The target is a response regulatory domain-containing protein from Synechococcales, and the binder is a small helical minibinder.

Target sequence: MQDVGREITVAVVEDNPRIRELLQEEISDEGHRFLSFGTAEEFLKAIQDNDLTVDLVLLDVMLPGMDGLSCLRHLKQNNRPNHHDQAPKIVIVTALNDEDKRRQAMADGAEDYVLKPDLFLRLPELLRATASL

Starting binder sequence: SKKEKKRELYGYVLALIVVAEEAKKDKEAAKKKFDKTLEAVKKLDAKAQKKVVKELAKSPVAKELAEEVKAKLQ

A model of the two together, with the target as the first chain:
């Protein structure tokens, strides 16, 4: 019996455009929708203004303007998932192995904390786990 | 599998983009990460090594690093 996961929408908040392009290619190859934002402010506005449905957020910590941990808190304080029974899963993605930031992210409700070099190895698992809900 | 190899390759490309960004602030820390990632890339076959260089060069911040990687793989 095959486990048939649904198509999900993945939002990527990352200021490096080449990293966004690499993620777009992989997520689309797995059959999912991809949205990307260069800042946390653009992402939060898009959710609010467009009634945007997002299942998984890949959220960089080091962003211009509002940082990713502040964005995480904004997402968790709202308790209204767009047209879903569940809030989006939020995975922090970062260049730095910083234990204090990892603990803060997990305490604030992040689903996981993933170093950028490990992201592509972890991505199929993250997508499958989200699509199975 | 082909997809697993692509993911490994893109993981190295992403790691090298991070190295290029970090080198702007801390060249010594970036060098350590660069050496580690380069050793992993050297274990790939020649076709995959060329693809790492090609994909890395698409990032403006990593264009100089892509030339360095290309030279060290020869």
């Amino acid at each position: 019996m095959q486990d048939v996961g649904r198509e999900i929408t993945v939002a990527v908040v990352e200021d490096n455009p080449r990293i966004r392009e690499l993620l777009q290619e992989e997520i689309s190859d797995e059959g999912h929708r991809f949205l990307s934002f260069g800042t946390a402010e653009e992402f939060l506005k898009a959710i609010q203004d467009n009634d945007l449905t997002v299942d998984l957020v890949l959220l960089d910590v080091m962003l211009p303007g509002m940082d990713g941990l502040s964005c995480l808190r904004h997402l968790k304080q709202n308790n209204r998932p767009n047209h879903h029974d569940q809030a989006p899963k939020i995975v922090i993605v970062t260049a730095l192995n910083d234990e204090d930031k990892r603990r803060q992210a997990m305490a604030d409700g992040a689903e996981d904390y993933v170093l950028k070099p490990d992201l592509f190895l972890r991505l199929p698992e993250l997508l499958r786990a989200t699509a199975s809900l | 599998s082909k997809k697993e190899k692509k993911r490994e390759l893109y993981g190295y490309v992403l790691a090298l983009i991070v190295v290029a960004e970090e080198a702007k602030k801390d060249k010594e820390a970036a060098k350590k990460k660069f050496d580690k990632t380069l050793e992993a890339v050297k274990k790939l076959d020649a076709k995959a090594q060329k693809k790492v260089v090609k994909e890395l060069a698409k990032s403006p911040v990593a264009k100089e690093l892509a030339e360095e990687v290309k030279a060290k793989l020869q």

Every structure and every outcome described here was computed, with binding judged from the modelled interface, and none of it was measured in a laboratory.

Trial 1 made the mutation K to F at position 58, on the binder's third helix. It was predicted to be tolerated, with computed binding about level with the parent, so K58 stayed. In the parent, K58 lay against the target's R18, although both residues are positively charged. F58 removed that like charge and still rested against R18. The contact survived the swap, which may be why the calculation saw little difference.

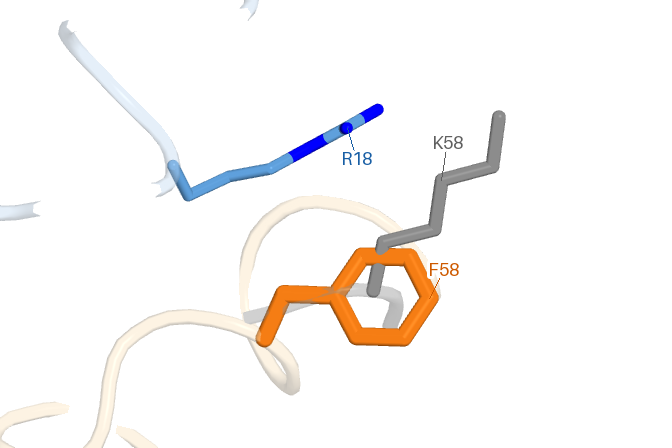
K58F on the binder, with the old side chain in gray, the new one in orange and the target's R18 in blue. Dashes in these pictures mark polar contacts in a single prediction; the discussion ignores those that don't recur across predictions.

Trial 2 made the mutation V to R at position 13, on the binder's first helix. The calculation strongly disfavored it, a large predicted loss, and the parent kept V13. That valine had only a marginal contact with the target's L22. With R13 the model no longer placed the binder reliably, so the new contacts cannot be read. A likely reason is that a long, charged side chain suits a spot beside a greasy leucine poorly.

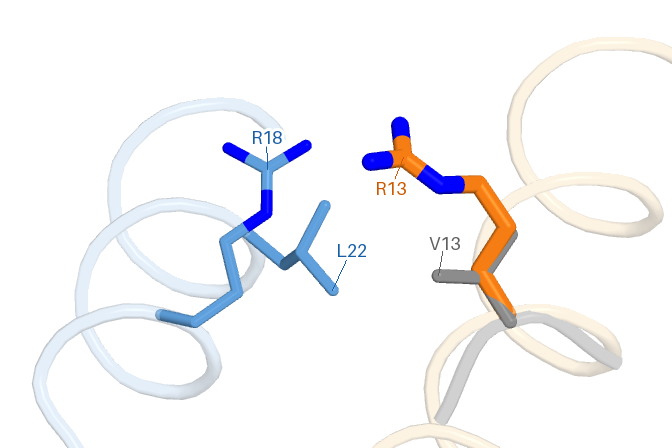
V13R on the binder, shown with the target's R18 and L22.

Trial 3 made the mutation V to I at position 41, on the binder's second helix. Computed binding went up plainly, and I41 was carried into the new parent. Neither the valine nor the isoleucine had a lasting contact with the target, so the interface does not explain the gain. The extra bulk may act within the binder itself, but the contacts cannot confirm that.

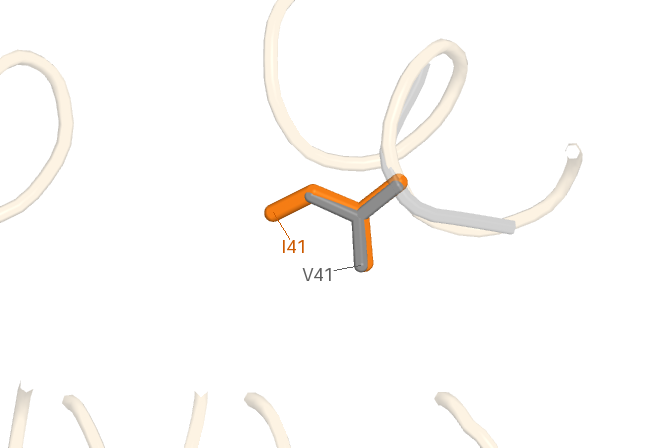
V41I on the binder, with no target residue close enough to be drawn.

Trial 4 made two mutations on the first helix, L to I at position 14 and V to H at position 18. Together they were predicted to be badly damaging, and both were dropped. In the parent, L14 sat against the target's I19, K116, L119 and F120, while V18 touched the target's A95 and K116. The modelled complex was too uncertain to show what replaced those contacts. Putting a polar histidine where a small greasy side chain had been may have hurt, but the pair was tested together and the blame cannot be divided.

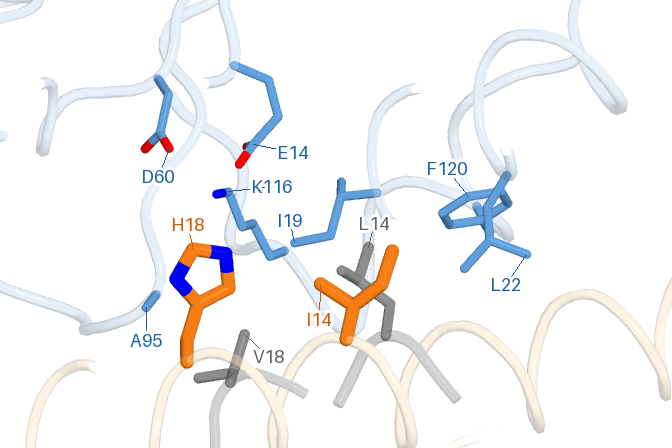
L14I and V18H on the binder, shown with the target's E14, I19, L22, D60, A95, K116 and F120.

Trial 5 made the mutations K to R at position 6, on the first helix, and S to D at position 59, in a loop. The pair brought a plain predicted gain, and both entered the parent. R6 kept the salt bridges that K6 had made with the target's E26 and D29. S59 had only rested against the target's R18; D59 stayed there and added a hydrogen bond to the target's N16. Nearby, the binder's K3 gained a salt bridge with D29, while I17 lost its contact with R18 and K33 lost a hydrogen bond to the backbone of A95. A negative charge beside R18 is a plausible source of the gain, though the two mutations were not separated.

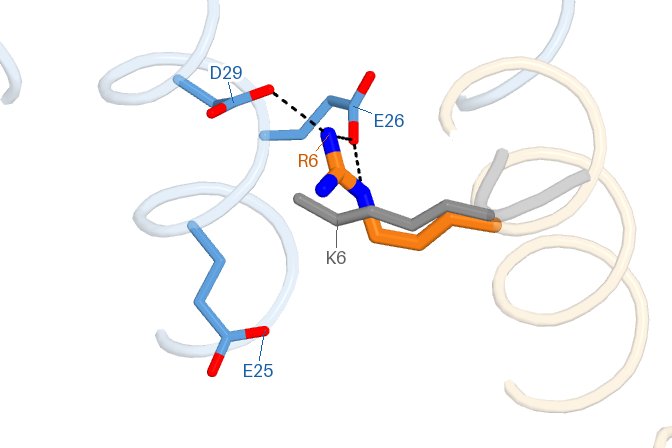
K6R on the binder, shown with the target's E25, E26 and D29.

Trial 6 made the mutation L to W at position 14, in the middle of the first helix. The model rated this design plainly more likely to bind, and W14 joined the parent. The leucine had touched the target's I19, K116, L119 and F120. The tryptophan held all four and reached L23 and V93 as well. Around it, the binder's R7 exchanged a contact with P124 for one with L121, and V18 let go of K116. The larger aromatic side chain probably helped by covering more of this mostly greasy surface.

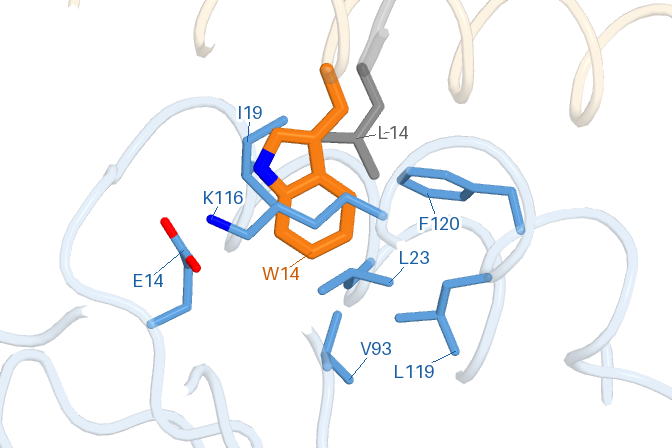
L14W on the binder, shown with the target's E14, I19, L23, V93, K116, L119 and F120.

Trial 7 made four mutations on the first helix: R to E at position 6, Y to K at position 10, G to L at position 11 and W to I at position 14. The predicted loss was large, and the parent stayed as it was. E6 lost the salt bridges to the target's E26 and D29, as expected when a negative charge faces two others. K10 formed salt bridges with E25 and E26 but gave up the tyrosine's hydrogen bond to E25. L11 gained a contact with L121, while I14 no longer reached L23, V93 or L119. The reversed charge at position 6 is a reasonable suspect, but four simultaneous changes leave no single culprit.

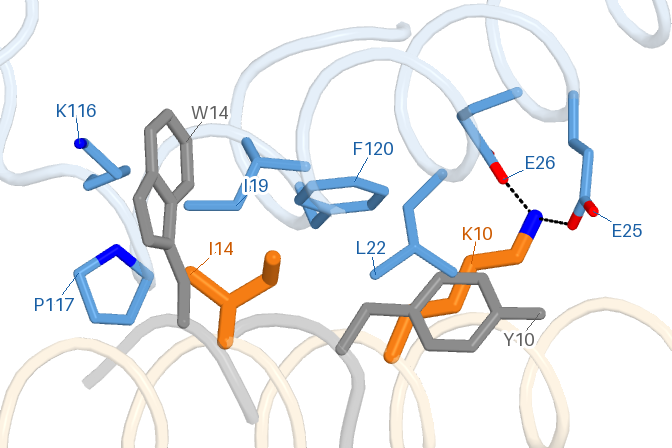
W14I and Y10K on the binder, shown with the target's I19, L22, E25, E26, K116, P117 and F120.

Trial 8 made the mutations K to Y at position 3, Y to Q at position 10 and V to A at position 18, all on the first helix, and K to R at position 33 on the second. The set was strongly disfavored by the calculation and was set aside. The parent had a salt bridge from K3 to the target's D29, and Y10 lay among L22, E25, E26 and F120 with a hydrogen bond to E25. V18 touched A95, and K33 sat at the edge near A95 and L96. No dependable arrangement of the new side chains emerged. Losing a positive charge, an aromatic ring and some greasy bulk together could plausibly weaken the interface, in shares that remain unknown.

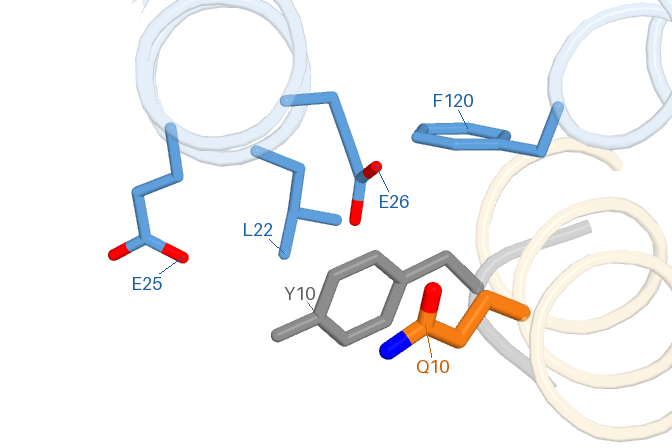
Y10Q on the binder, shown with the target's L22, E25, E26 and F120.

Trial 9 made the mutation W to I at position 14, this time alone. Computed binding went down plainly, so W14 remained. I14 kept the target's I19, K116 and F120 and picked up L22, but lost L23, V93 and L119. The binder's R7 also shifted, leaving E26 and L121 for P124. Isoleucine is greasy too, so its smaller size and missing ring are the likely handicap. Because trial 7 lost more than this single change did, its other mutations probably added to the damage.

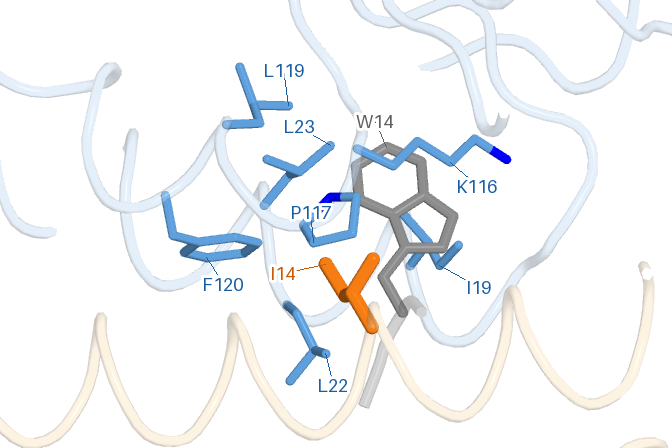
W14I on the binder, shown with the target's I19, L22, L23, K116, P117, L119 and F120.

Trial 10 made the mutations E to R at position 8 and V to L at position 18, on the first helix, and K to E at position 54 and E to L at position 55, on the third. Together they were predicted to be advantageous, a plain gain, and all four were carried forward. L18 kept the valine's contact with the target's A95 and added K116 and P117. L55 settled against L22, which E55 had only grazed. R8 stayed at the margin near L121, as E8 had, and position 54 had no lasting contact before or after. The added greasy contacts at positions 18 and 55 are the likeliest explanation, but the four were never tested apart.

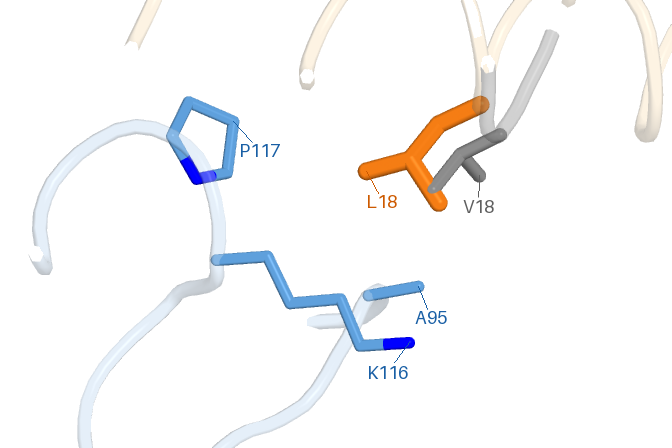
V18L on the binder, shown with the target's A95, K116 and P117.

Trial 11 made the mutation D to E at position 59, in the loop. It came out level with the parent in the calculation, and D59 was kept. Both side chains made a hydrogen bond to the target's N16 and a salt bridge with its R18. E59 also lay against R18, while the binder's K58 lost its own contact there. Both acids carry the same charge, which probably explains why the extra length was predicted to matter so little.

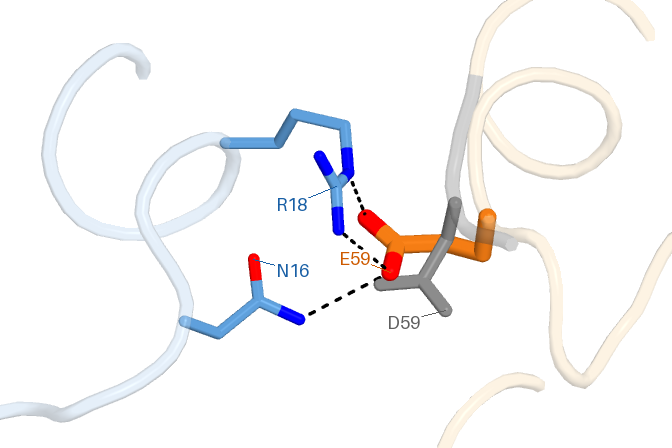
D59E on the binder, shown with the target's N16 and R18.

Trial 12 made the mutation E to D at position 4, near the start of the first helix. No real change in binding was predicted, and E4 stayed. Either side chain only brushed the target's L121. With the charge unchanged and so little contact at stake, a neutral result is unsurprising.

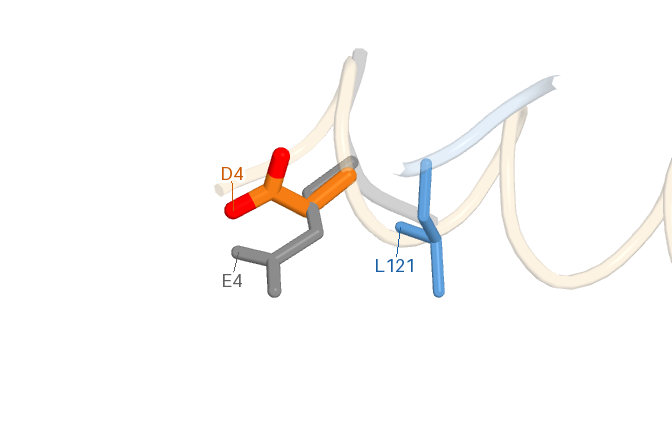
E4D on the binder, shown with the target's L121.

Trial 13 made the mutations W to Y at position 14 and I to L at position 17, both on the first helix. The pair was plainly less likely to bind, by the model, and the parent kept W14 and I17. Y14 formed a hydrogen bond with the target's E14 and held I19, K116 and F120, but lost L119. L17 rested more firmly on I19 than I17 had. The smaller ring may cover the greasy surface less well, although the change at position 17 was not tested separately.

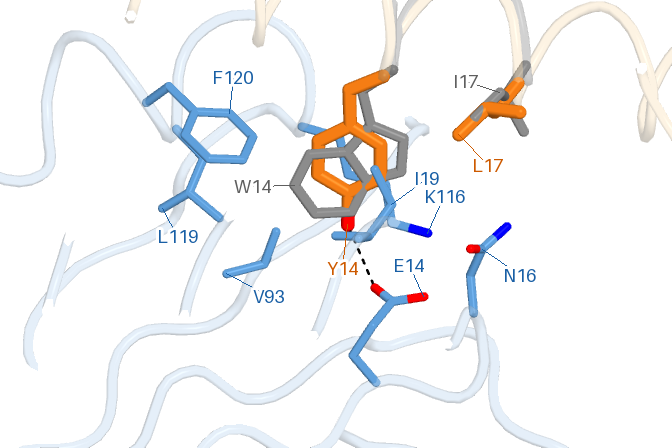
W14Y and I17L on the binder, shown with the target's E14, N16, I19, V93, K116, L119 and F120.

Trial 14 made the mutation W to I at position 14 again, now in the parent carrying L18 and L55. A plain loss was predicted once more, and W14 stayed. I14 kept the target's I19, K116 and F120 and gained P117, but lost L119, and the binder's R7 lost L121. As before, the smaller side chain without a ring seems a poor substitute, even with the larger leucine at position 18.

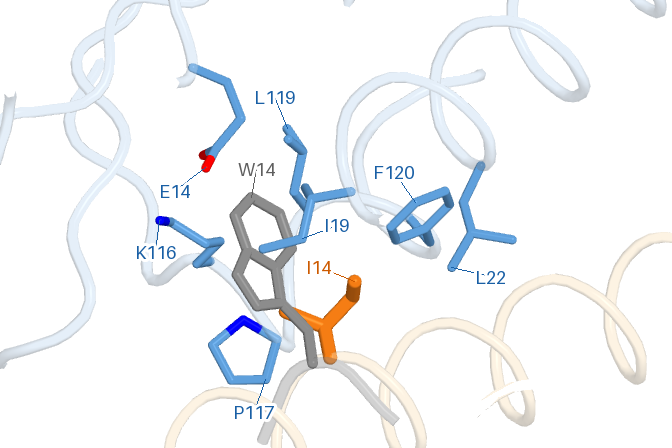
W14I on the binder, shown with the target's E14, I19, L22, K116, P117, L119 and F120.

Trial 15 made the mutations R to I at position 7, R to F at position 8 and Y to L at position 10, on the first helix, and D to N at position 59, in the loop. This combination was predicted to be severely damaging, and none of it was kept. The parent's R7 had salt bridges with the target's E26 and E30 and lay along F120, L121 and P124. Y10 had its hydrogen bond to E25, and D59 its salt bridge with R18. The model could not settle on a trustworthy complex for the new design. None of the replacements carries a charge, so the loss of charge pairing probably contributed, though no one mutation can be singled out.

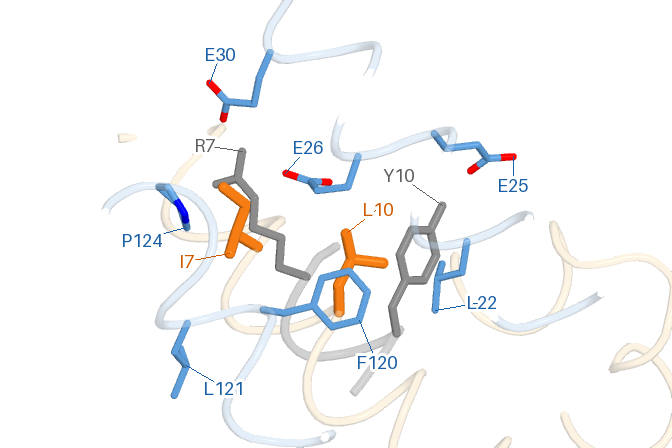
R7I and Y10L on the binder, shown with the target's L22, E25, E26, E30, F120, L121 and P124.

Trial 16 made the mutation K to R at position 33, on the second helix. It was predicted to be neutral, and K33 was retained. K33 had made only slight contact with the target's L96, whereas R33 formed a hydrogen bond to the backbone of A95. Meanwhile the binder's K58 lost its contact with R18. The positive charge was unchanged, and one peripheral hydrogen bond evidently made no difference to the computed result.

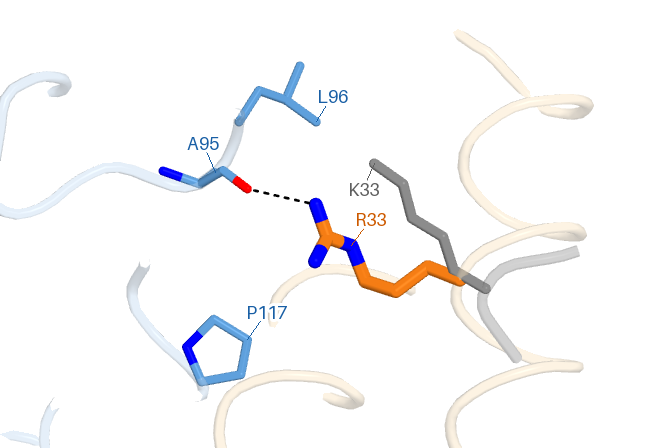
K33R on the binder, shown with the target's A95, L96 and P117.

Trial 17 made the mutations W to A at position 14, on the first helix, and L to S at position 55, on the third. Computed binding fell plainly, and the parent was unchanged. A14 touched only the target's F120, having lost I19, K116 and L119. S55 gave up L22 but formed hydrogen bonds to R18 through both its side chain and its backbone. Those polar contacts did not offset the loss, which probably reflects the greasy contact given up at both positions.

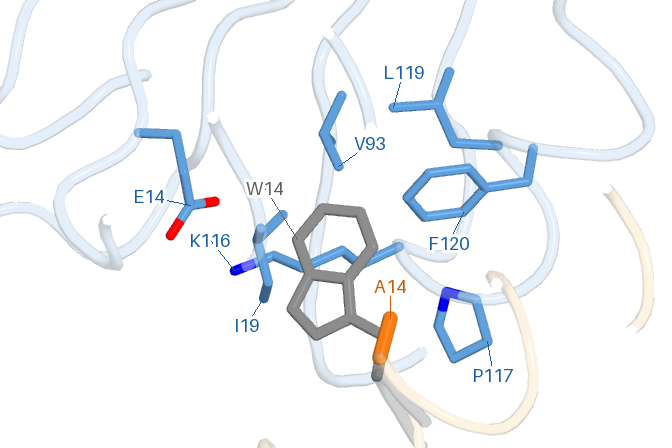
W14A on the binder, shown with the target's E14, I19, V93, K116, P117, L119 and F120.

The overall best was the design that emerged from trial 10. It carries V41I, K6R, S59D, L14W, E8R, V18L, K54E and E55L, and its predicted binding is far better than that of the starting design.

Final binder sequence: SKKEKRRRLYGYVWALILVAEEAKKDKEAAKKKFDKTLEAIKKLDAKAQKKVVELLAKDPVAKELAEEVKAKLQ

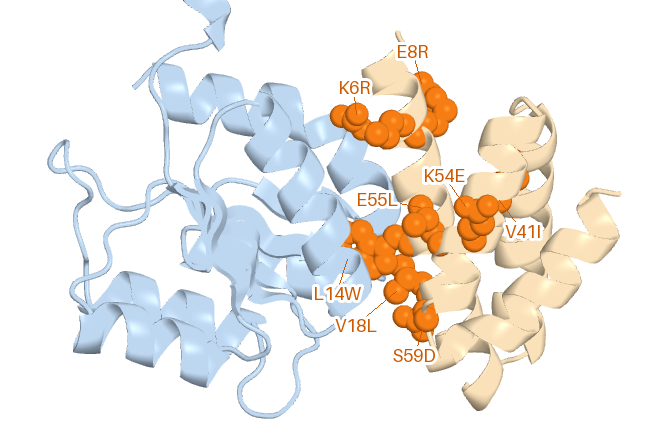
The whole final complex, with the target in pale blue, the binder in pale orange and the side chains that differ from the start as orange spheres.

The predictions favor a binder whose first helix carries most of the interface. At its center, position 14 calls for a large, greasy aromatic side chain against the target's I19, K116, L119 and F120. Tryptophan beat leucine, and isoleucine fell short both times it was tried alone; tyrosine and alanine also lost, though each came with a second mutation. Position 18 appears to want greasy bulk near A95, K116 and P117: leucine arrived in a winning group, histidine and alanine in losing ones.

Toward the start of that helix, the target offers the acidic residues E25, E26, D29 and E30. Positive side chains at positions 3, 6 and 7 suit them, and the groups that removed those charges all lost. Y10 combines a ring with a hydrogen bond to E25, and lysine, glutamine and leucine there appeared only in losing groups. These positions therefore look worth keeping, but their individual weight is unproven.

At the other end of the interface, the target's R18 favors an acid at position 59, where aspartate and glutamate were predicted to be equivalent. Leucine at position 55 is a reasonable partner for L22, again on evidence from grouped mutations. Positions 4, 33 and 58 tolerated the single swaps tried there, so they offer less to gain. I41 helped for reasons the contacts do not show.

What the predictions advise against is a long, charged side chain at position 13, a smaller replacement for W14, and a negative charge facing the target's acidic patch.